# Mutating a nanobody against a Chloroflexota YlxR domain-containing protein

The target is a YlxR domain-containing protein from Chloroflexota: MAAQKQSPRPRHVPQRMCVACRRTESKRQLVRLVRLADQSVVVDPSGKQAGRGAYLCAERPCWTNALKRGALERALRVELSAIDQQALQTIADQFPDAEPAVEAAMN

The starting binder is a nanobody (VHH): EVQLVESGGGLVQPGRSLTLSCAASGFTFEDYWNGWYRQAPGKQRELVAAIYGAIINYADSVKGRFTISRDNAKNSIYLQMNSLRPEDTALYYCAALDVANGAKFYWGQGTQVTVSS

In silico complex, binder last:
């Protein structure tokens, strides 16, 4: 009997991590931000846009922390313009507050 | 040039279901943060449900009862509203947030949902 229990091993892929809380994409949904050639910073919905990228959890505290403490600027090697900072804060306000993963929710 | 058109609102009894639809023109929903918001009389507009790529967010008050979905071929989003309650009565707006260009909101005109006991 042929047992086909293993999928083919995928190619090596980079591990993506939130710049604010350092949780990986295996634990949280991540949103990619990208620095474009003109030094503007935007959200990249496809994950494919060219430019230096950084990731944040889809949770408001991670965005607020990254904007307030400069983690996003360091990750993207950019100084956020006032326009970009305001736009990113508007987007952050649309995400829910984080709910910590508790042991009772695990299985 | 950007237009959002909601439909599907109405008057229903508590416990019933409705499906809201929102069709977009002038842009592609897939590239935008999209959602349903509602505003009851005397209250502030609040998020109901949003979809952005694979990310979906619901307000706590609707989790388990409402489902947002997107049909990229029809450039539309939907809100399935089950187990409706009187407190769900509101004007429901479809919205798109242009996250790539200054976080500008585009709004539809709204569709009224009334759940009467």
């Amino acid at each position: 009997m042929a047992a086909q229990k293993q999928s083919p091993r995928p190619r090596h892929v980079p591990q993506r991590m939130c710049v604010a809380c350092r949780r990986t994409e295996s634990k949280r949904q991540l949103v990619r931000l990208v620095r474009l050639a003109d030094q503007s910073v935007v959200v990249d919905p496809s994950g494919k846009q060219a430019g230096r990228g950084a990731y944040l959890c889809a949770e408001r505290p991670c965005w607020t922390n990254a904007l307030k403490r400069g983690a996003l600027e360091r990750a993207l090697r950019v100084e956020l313009s006032a326009i970009d900072q305001q736009a990113l804060q508007t987007i952050a306000d649309q995400f829910p507050d984080a709910e910590p993963a508790v042991e009772a929710a695990m299985n | 040039e950007v237009q959002l058109v909601e439909s599907g609102g109405g008057l229903v009894q508590p416990g019933r279901s409705l499906t809201l639809s929102c069709a977009a023109s002038g842009f592609t929903f897939e590239d935008y943060w999209n959602g349903w918001y509602r505003q009851a009389p005397g209250k502030q507009r609040e998020l109901v449900a949003a979809i952005y790529g694979a990310i979906i967010n619901y307000a706590d008050s609707v989790k388990g009862r409402f489902t947002i979905s997107r049909d990229n071929a029809k450039n539309s989003i939907y809100l399935q509203m089950n187990s409706l309650r009187p407190e769900d009565t509101a004007l429901y707006y479809c919205a798109a947030l242009d996250v790539a260009n200054g976080a500008k909101f585009y709004w539809g005109q709204g569709t009224q949902v009334t759940v009467s006991s």

Nothing here is measured: the structures are models, and every verdict on binding is a prediction from scoring them. Numbering runs sequentially along each chain, with no antibody scheme.

The site combines a target helix bearing A87, T90, I91 and Q94 with strand residues V31 and V43 and loop residues including Q29 and P45. Chemically, it is a hydrophobic patch with a few polar side chains.

In the starting pose, the binder's CDR3 covers the helix: L97 meets I91, V99 bridges V43 and I91, A103 sits against A87, T90 and I91, and F105 rests on Q94. Target Q94 also contacts W33 of CDR1 and hydrogen-bonds to framework Y37. From CDR2, Y52 lies on V43 and P45, and I55 on Q29 and V31. Each mutant is made from, and compared with, the incumbent, meaning the best design so far. All mutations are in the binder.

## 1. I56Q

I56 in CDR2 only grazes target Q29. With glutamine there, the mutant scores about level with the starting design, which remains the incumbent. Q56 finds no lasting partner, and binder F105 loses its contact with target Q94, apparently at little cost.

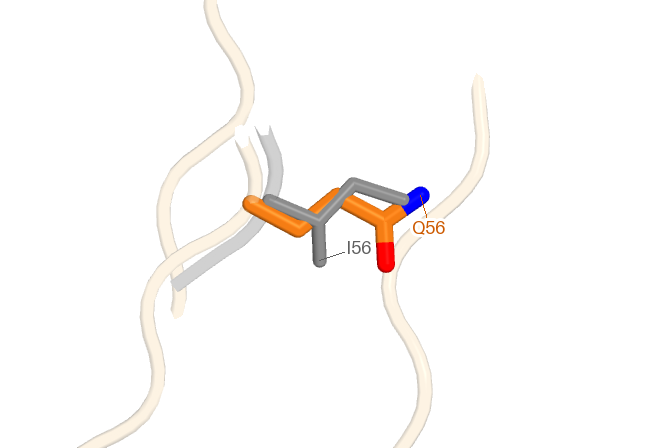
I56Q, with the old side chain in gray and the new in orange; target residues, blue in these close-ups, are too distant to appear here. Only one of the repeated predictions is pictured each time, with dashes for its possible hydrogen bonds; some don't hold up in repeat predictions, and the text doesn't count them.

## 2. A54Q

A54, also in CDR2, has no consistent contact with the target. Predicted affinity is essentially unchanged by glutamine, and the mutation is not kept. The longer side chain just reaches target Q29, probably too lightly to matter.

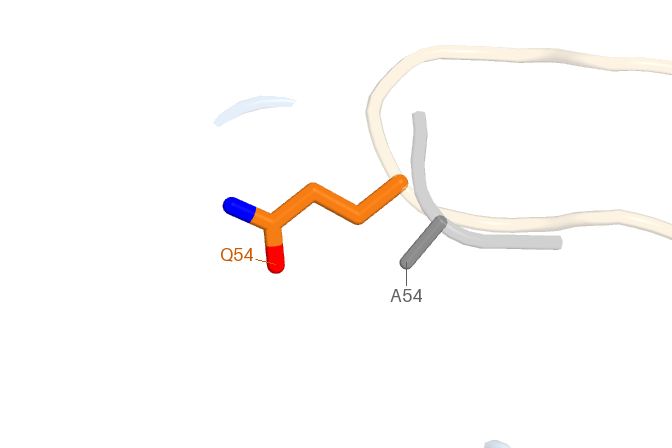
A54Q, with no target residue near enough to draw.

## 3. V99I

V99 in CDR3 spans target V43 and I91. Isoleucine is neutral by the score, so valine stays. I99 has the same two partners, suggesting that this pose accommodates an extra carbon on a branched hydrophobic side chain without profiting from it.

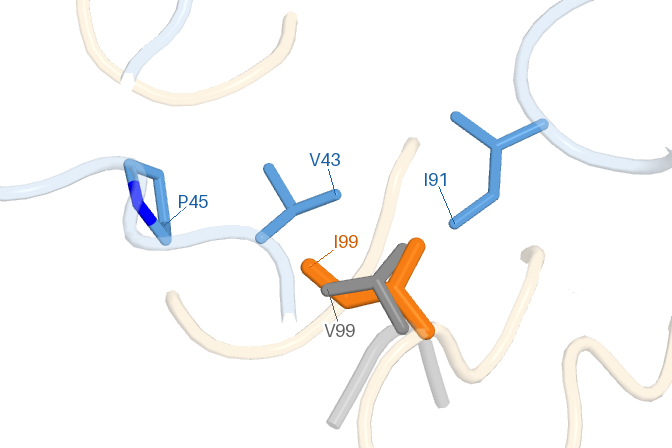
V99I beside target V43, P45 and I91.

## 4. D31F

D31 in CDR1 brushes target P45. Exchanging its carboxylate for an aromatic ring brings neither a predicted gain nor a loss, and the incumbent stands. F31 skims target P45 and S46, probably burying too little of its ring to help.

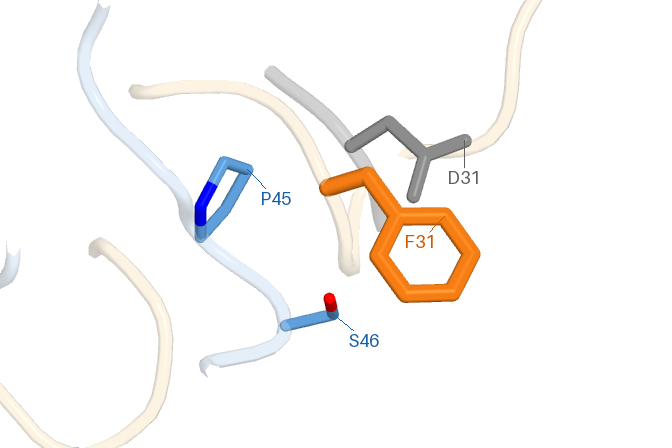
D31F with target P45 and S46.

## 5. G53A

G53 in CDR2 makes no persistent target contact. The alanine mutant roughly ties with the incumbent and is set aside. A53 is no more engaged than glycine, and although binder A100 now rests on target P45, the contact brings no evident benefit.

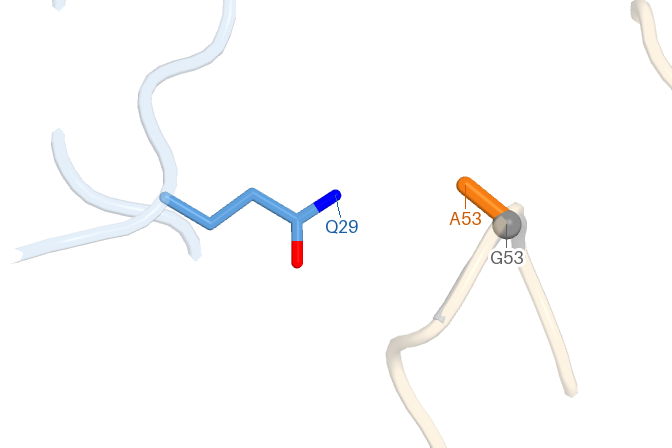
G53A near target Q29, with the old binder superposed on the new pose.

## 6. A103F

A103 in CDR3 holds its methyl group against target A87, T90 and I91. Phenylalanine is computed to be unfavorable and is dropped. The mutant cannot be placed reliably, so there are no new contacts to read. My inference is that the ring is too large for a spot so close to the helix.

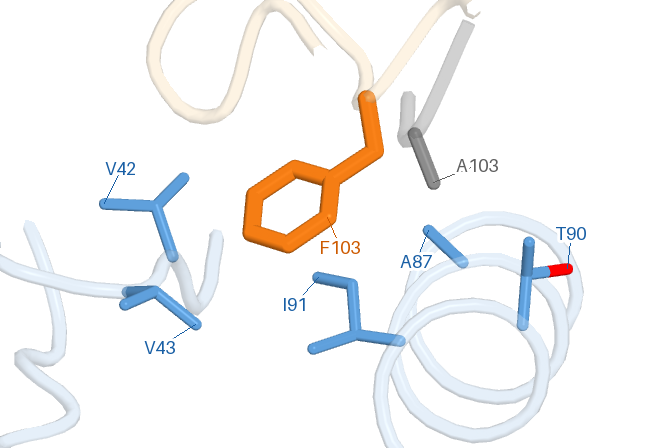
A103F laid onto the earlier design's pose, with target V42, V43, A87, T90 and I91.

## 7. Y52L

Y52 in CDR2 lies across target V43 and P45. Leucine produces a large predicted gain, and this mutant becomes the incumbent.

The nanobody shifts, bringing L52 against target Q94 and F95. Binder W33 gains target V43 and binder V99 gains P45, while binder I55 and L97 let go of V31 and I91, respectively. The smaller, wholly nonpolar side chain probably lets its neighbors settle better onto the hydrophobic patch, so the benefit may belong to the whole rearrangement.

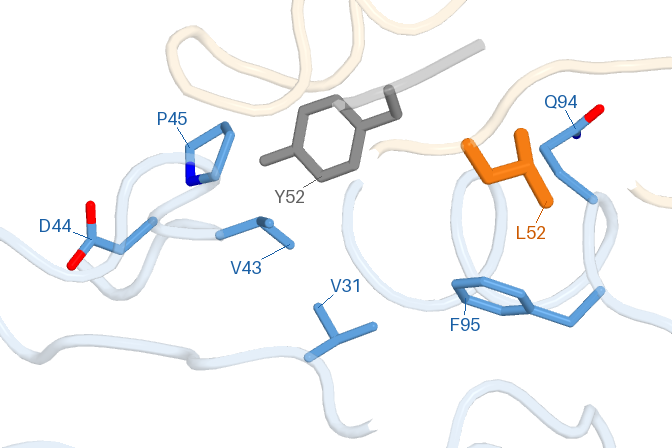
Y52L among target V31, V43, D44, P45, Q94 and F95.

## 8. W33A

In the Y52L incumbent, W33 contacts target V31, V43, I91 and F95. Cut back to alanine, the mutant scores far below it. A33 has no stable hold on the target. Binder L47, L52 and L97 pick up target Q94, P45 and I91, respectively, but this apparently cannot replace the nonpolar surface of the indole.

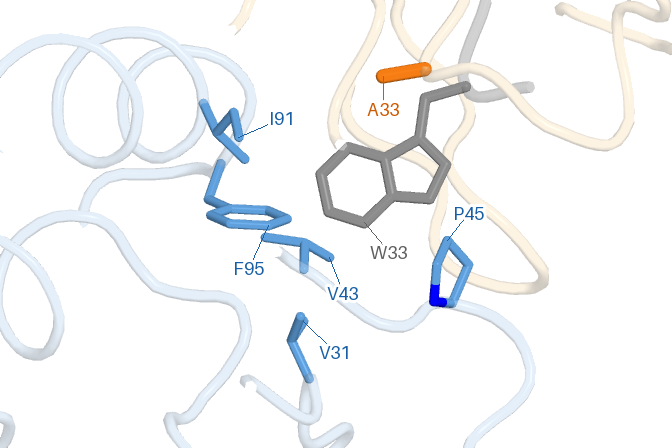
W33A with target V31, V43, P45, I91 and F95.

## 9. V99T

Binder V99 now touches target V43, P45 and I91, and threonine exchanges one of its methyl groups for a hydroxyl. Predicted affinity decreases sharply. T99 keeps V43 and I91 but loses P45, and the pose moves. Among other changes, binder W33 leaves target V43 and I91, and binder A103 leaves I91. Since the two side chains are so alike in shape, the likely problem is a polar group in hydrophobic surroundings.

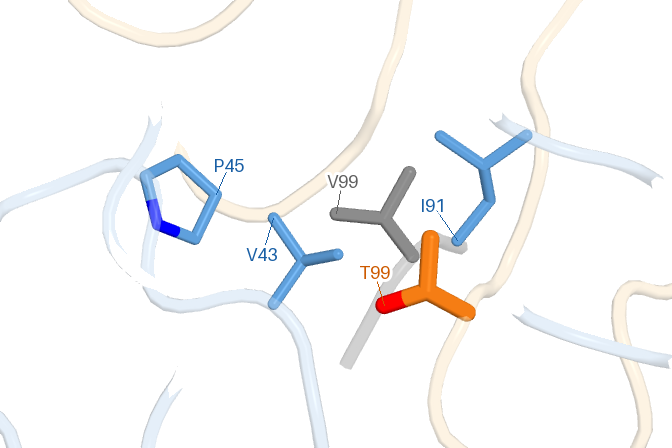
V99T alongside target V43, P45 and I91.

## 10. W33R

Here arginine replaces the tryptophan that covers target V31, V43, I91 and F95. The result is a large predicted loss, and the model offers no trustworthy pose. Presumably a charged guanidinium is costly to bury among these residues, none of which can balance it.

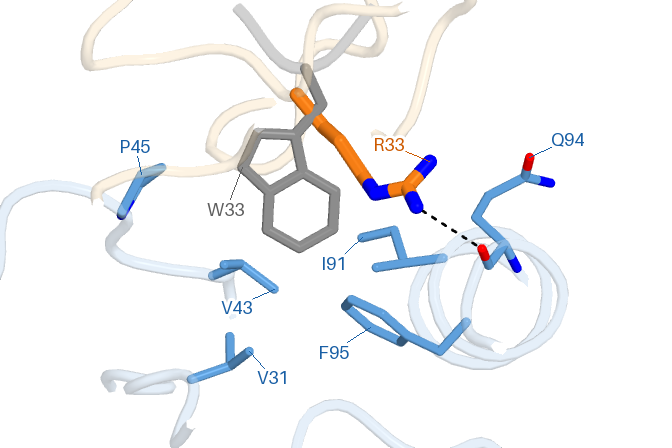
W33R with target V31, V43, P45, I91, Q94 and F95.

## 11. A54D

In the current pose, binder A54 makes glancing contact with target Q29. The aspartate mutant is inferior by the score. D54 touches Q29 just as lightly, so the contacts do not explain the result. Charge could matter, given that glutamine is tolerated, though that comparison comes from the starting design.

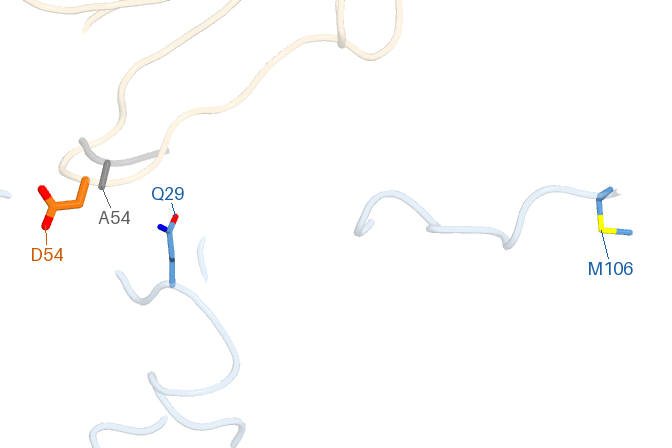
A54D near target Q29 and M106.

## 12. A103V

Binder A103 still nestles against target A87, T90 and I91. Valine is computed to be strongly unfavorable. The pose shifts, and V103 retains A87 and I91 but not T90. Together with the phenylalanine result, this suggests that the helix leaves room for little more than a methyl group.

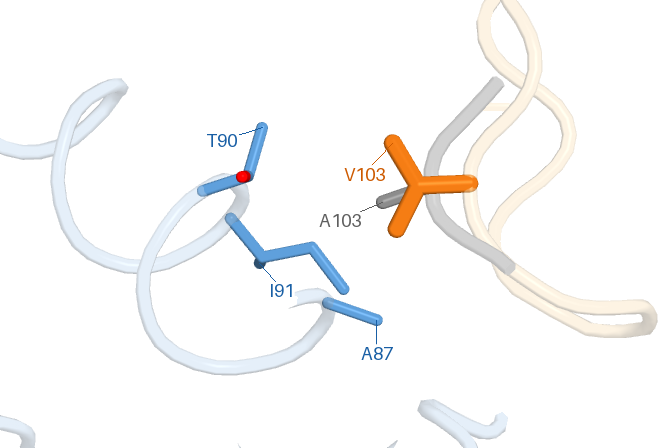
A103V beside target A87, T90 and I91.

## 13. W33G

Glycine removes the entire side chain that binder W33 lays on target V31, V43, I91 and F95. This mutant scores far below the incumbent. G33 scarcely reaches target Q94, and in the altered pose binder L52 takes up V43 and P45 while binder L97 regains I91. As with alanine, the neighbors seem unable to make up for the missing bulk, and added backbone flexibility may cost something too.

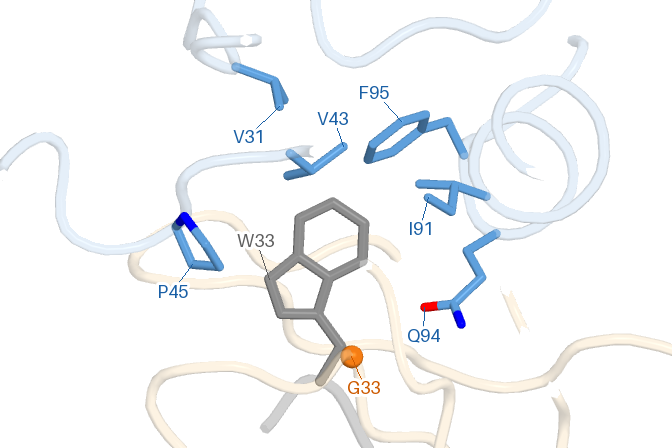
W33G among target V31, V43, P45, I91, Q94 and F95.

## 14. I56T

Binder I56 now has only a faint contact with target M106. Threonine gives a predicted loss. T56 grazes target Q29 instead, while binder W33 trades target V43 and I91 for Q94, and binder L52 and L97 gain P45 and I91, respectively. The cost may arise indirectly from this repacking. Polarity alone is a weak explanation, since glutamine is neutral here in the starting design.

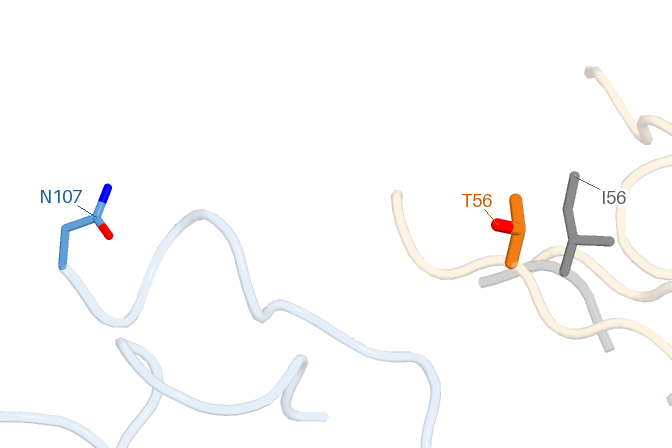
I56T with target N107.

## 15. N57R

N57 in CDR2 hydrogen-bonds to the backbone of target Q94 and leans on P96. With arginine, predicted affinity decreases steeply. No dependable pose emerges, so any explanation is tentative, but a long, charged side chain may not fit where the short amide approaches the target backbone.

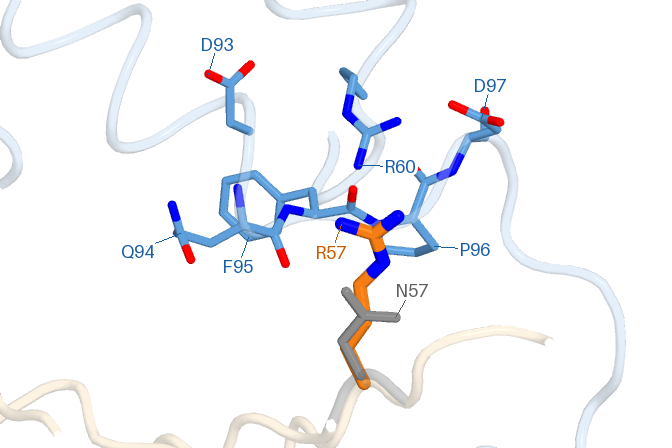
N57R laid onto the earlier design's pose, with target R60, D93, Q94, F95, P96 and D97.

## 16. V99M

Methionine puts a longer, unbranched chain where binder V99 meets target V43, P45 and I91. By the score, the mutant is far inferior, and Y52L remains the incumbent. M99 holds V43 and I91 but not P45. The nanobody repositions, with binder W33 losing target V43 and I91 and binder L52 exchanging F95 for P45. Taken with isoleucine and threonine, this suggests that position 99 needs a compact, branched shape as well as nonpolar character.

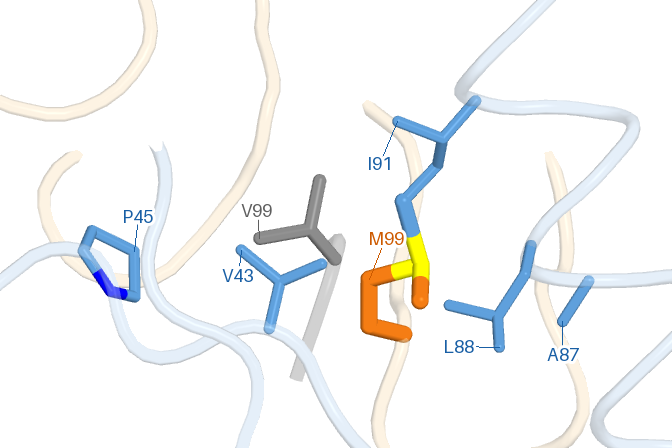
V99M with target V43, P45, A87, L88 and I91.

## 17. W33M

This time methionine replaces the indole lying on target V31, V43, I91 and F95. Predicted affinity increases, making Y52L+W33M the incumbent.

M33 settles against target Q94 and F95, and binder L52 spreads onto V31, V43 and P45, although binder N57 loses its hydrogen bond to the Q94 backbone. Methionine plausibly makes room for the leucine while still supplying uncharged bulk against F95, a combination that alanine, glycine and arginine cannot offer.

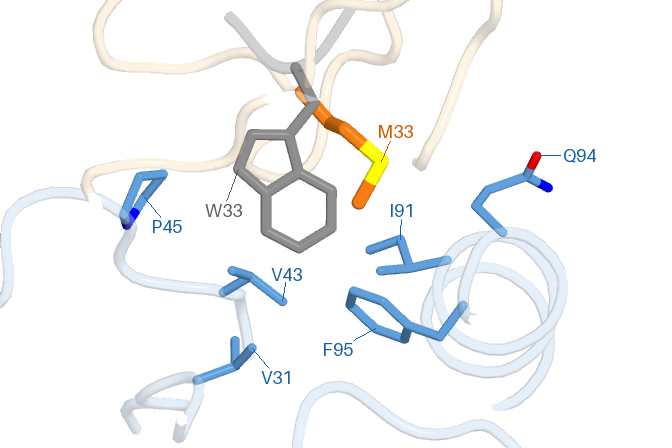
W33M among target V31, V43, P45, I91, Q94 and F95.

## 18. A100Q

A100 in CDR3 only skims target V42 and V43. The glutamine mutant scores above the incumbent and replaces it. Q100 lies against target V42 and hydrogen-bonds to both the V43 backbone and Q49. The predicted gain probably comes from an amide long enough to reach polar partners that alanine leaves unused.

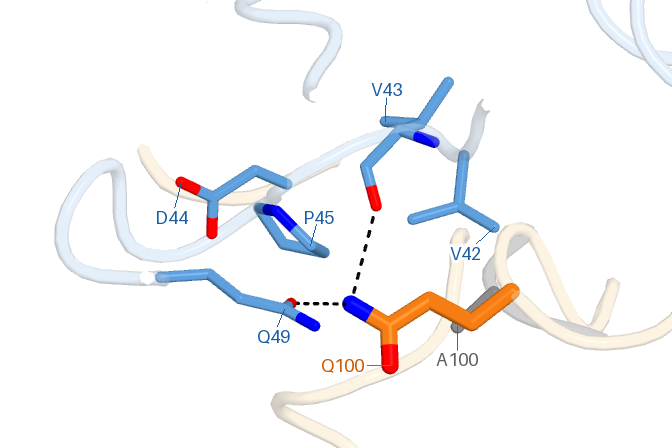
A100Q with target V42, V43, D44, P45 and Q49.

## The final design and what the target asks for

The best design overall is W33M+Y52L+A100Q, which scores far above the start and has a confidently modeled interface.

Its sequence is: EVQLVESGGGLVQPGRSLTLSCAASGFTFEDYMNGWYRQAPGKQRELVAAILGAIINYADSVKGRFTISRDNAKNSIYLQMNSLRPEDTALYYCAALDVQNGAKFYWGQGTQVTVSS

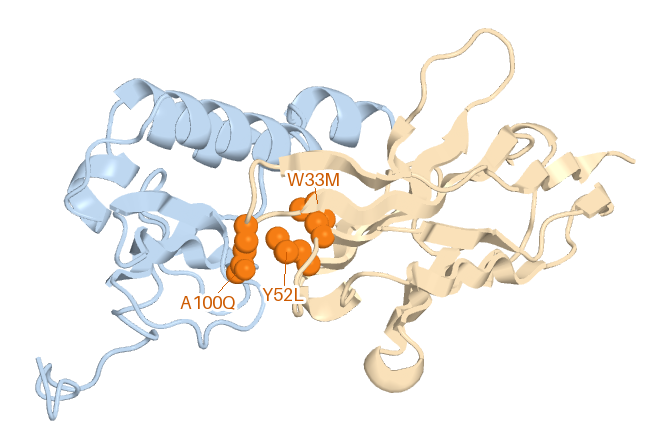
The whole final complex, with the target in pale blue, the binder in pale orange and the side chains that differ from the start as orange spheres.

The predictions favor well-fitted nonpolar side chains over the patch formed by target V31, V43, P45, I91 and F95. Leucine is preferred to tyrosine at binder position 52 and, with that leucine present, methionine to tryptophan at 33. Position 99 suits valine, which in the final model touches target V43, P45 and I91 and forms a backbone-to-backbone hydrogen bond with V43. Against the helix, position 103 does best as alanine.

Around this core, the models favor neutral polar groups with partners in reach: binder Q100 bonds to target Q49 and the V43 backbone, and binder Y37 to Q94. Further support comes from binder I55 on target Q29, V31 and A58, N57 on P96, L97 on I91 and F105 on Q94, plus a backbone hydrogen bond from binder I56 to Q29. Binder Y37, I55, L97 and F105 are never mutated, so their preferences are untested, as is the effect of binder D60 lying near the like charge of target E99.

The predictions disfavor a tiny or positively charged residue at binder position 33, threonine or methionine at 99, and added bulk at 103, along with aspartate at 54, threonine at 56 and arginine at 57. Simply enlarging loosely engaged residues, as at 31, 53 and 54, earns no predicted gain. Extra length appears to pay where it brings a side chain to specific hydrogen-bonding partners.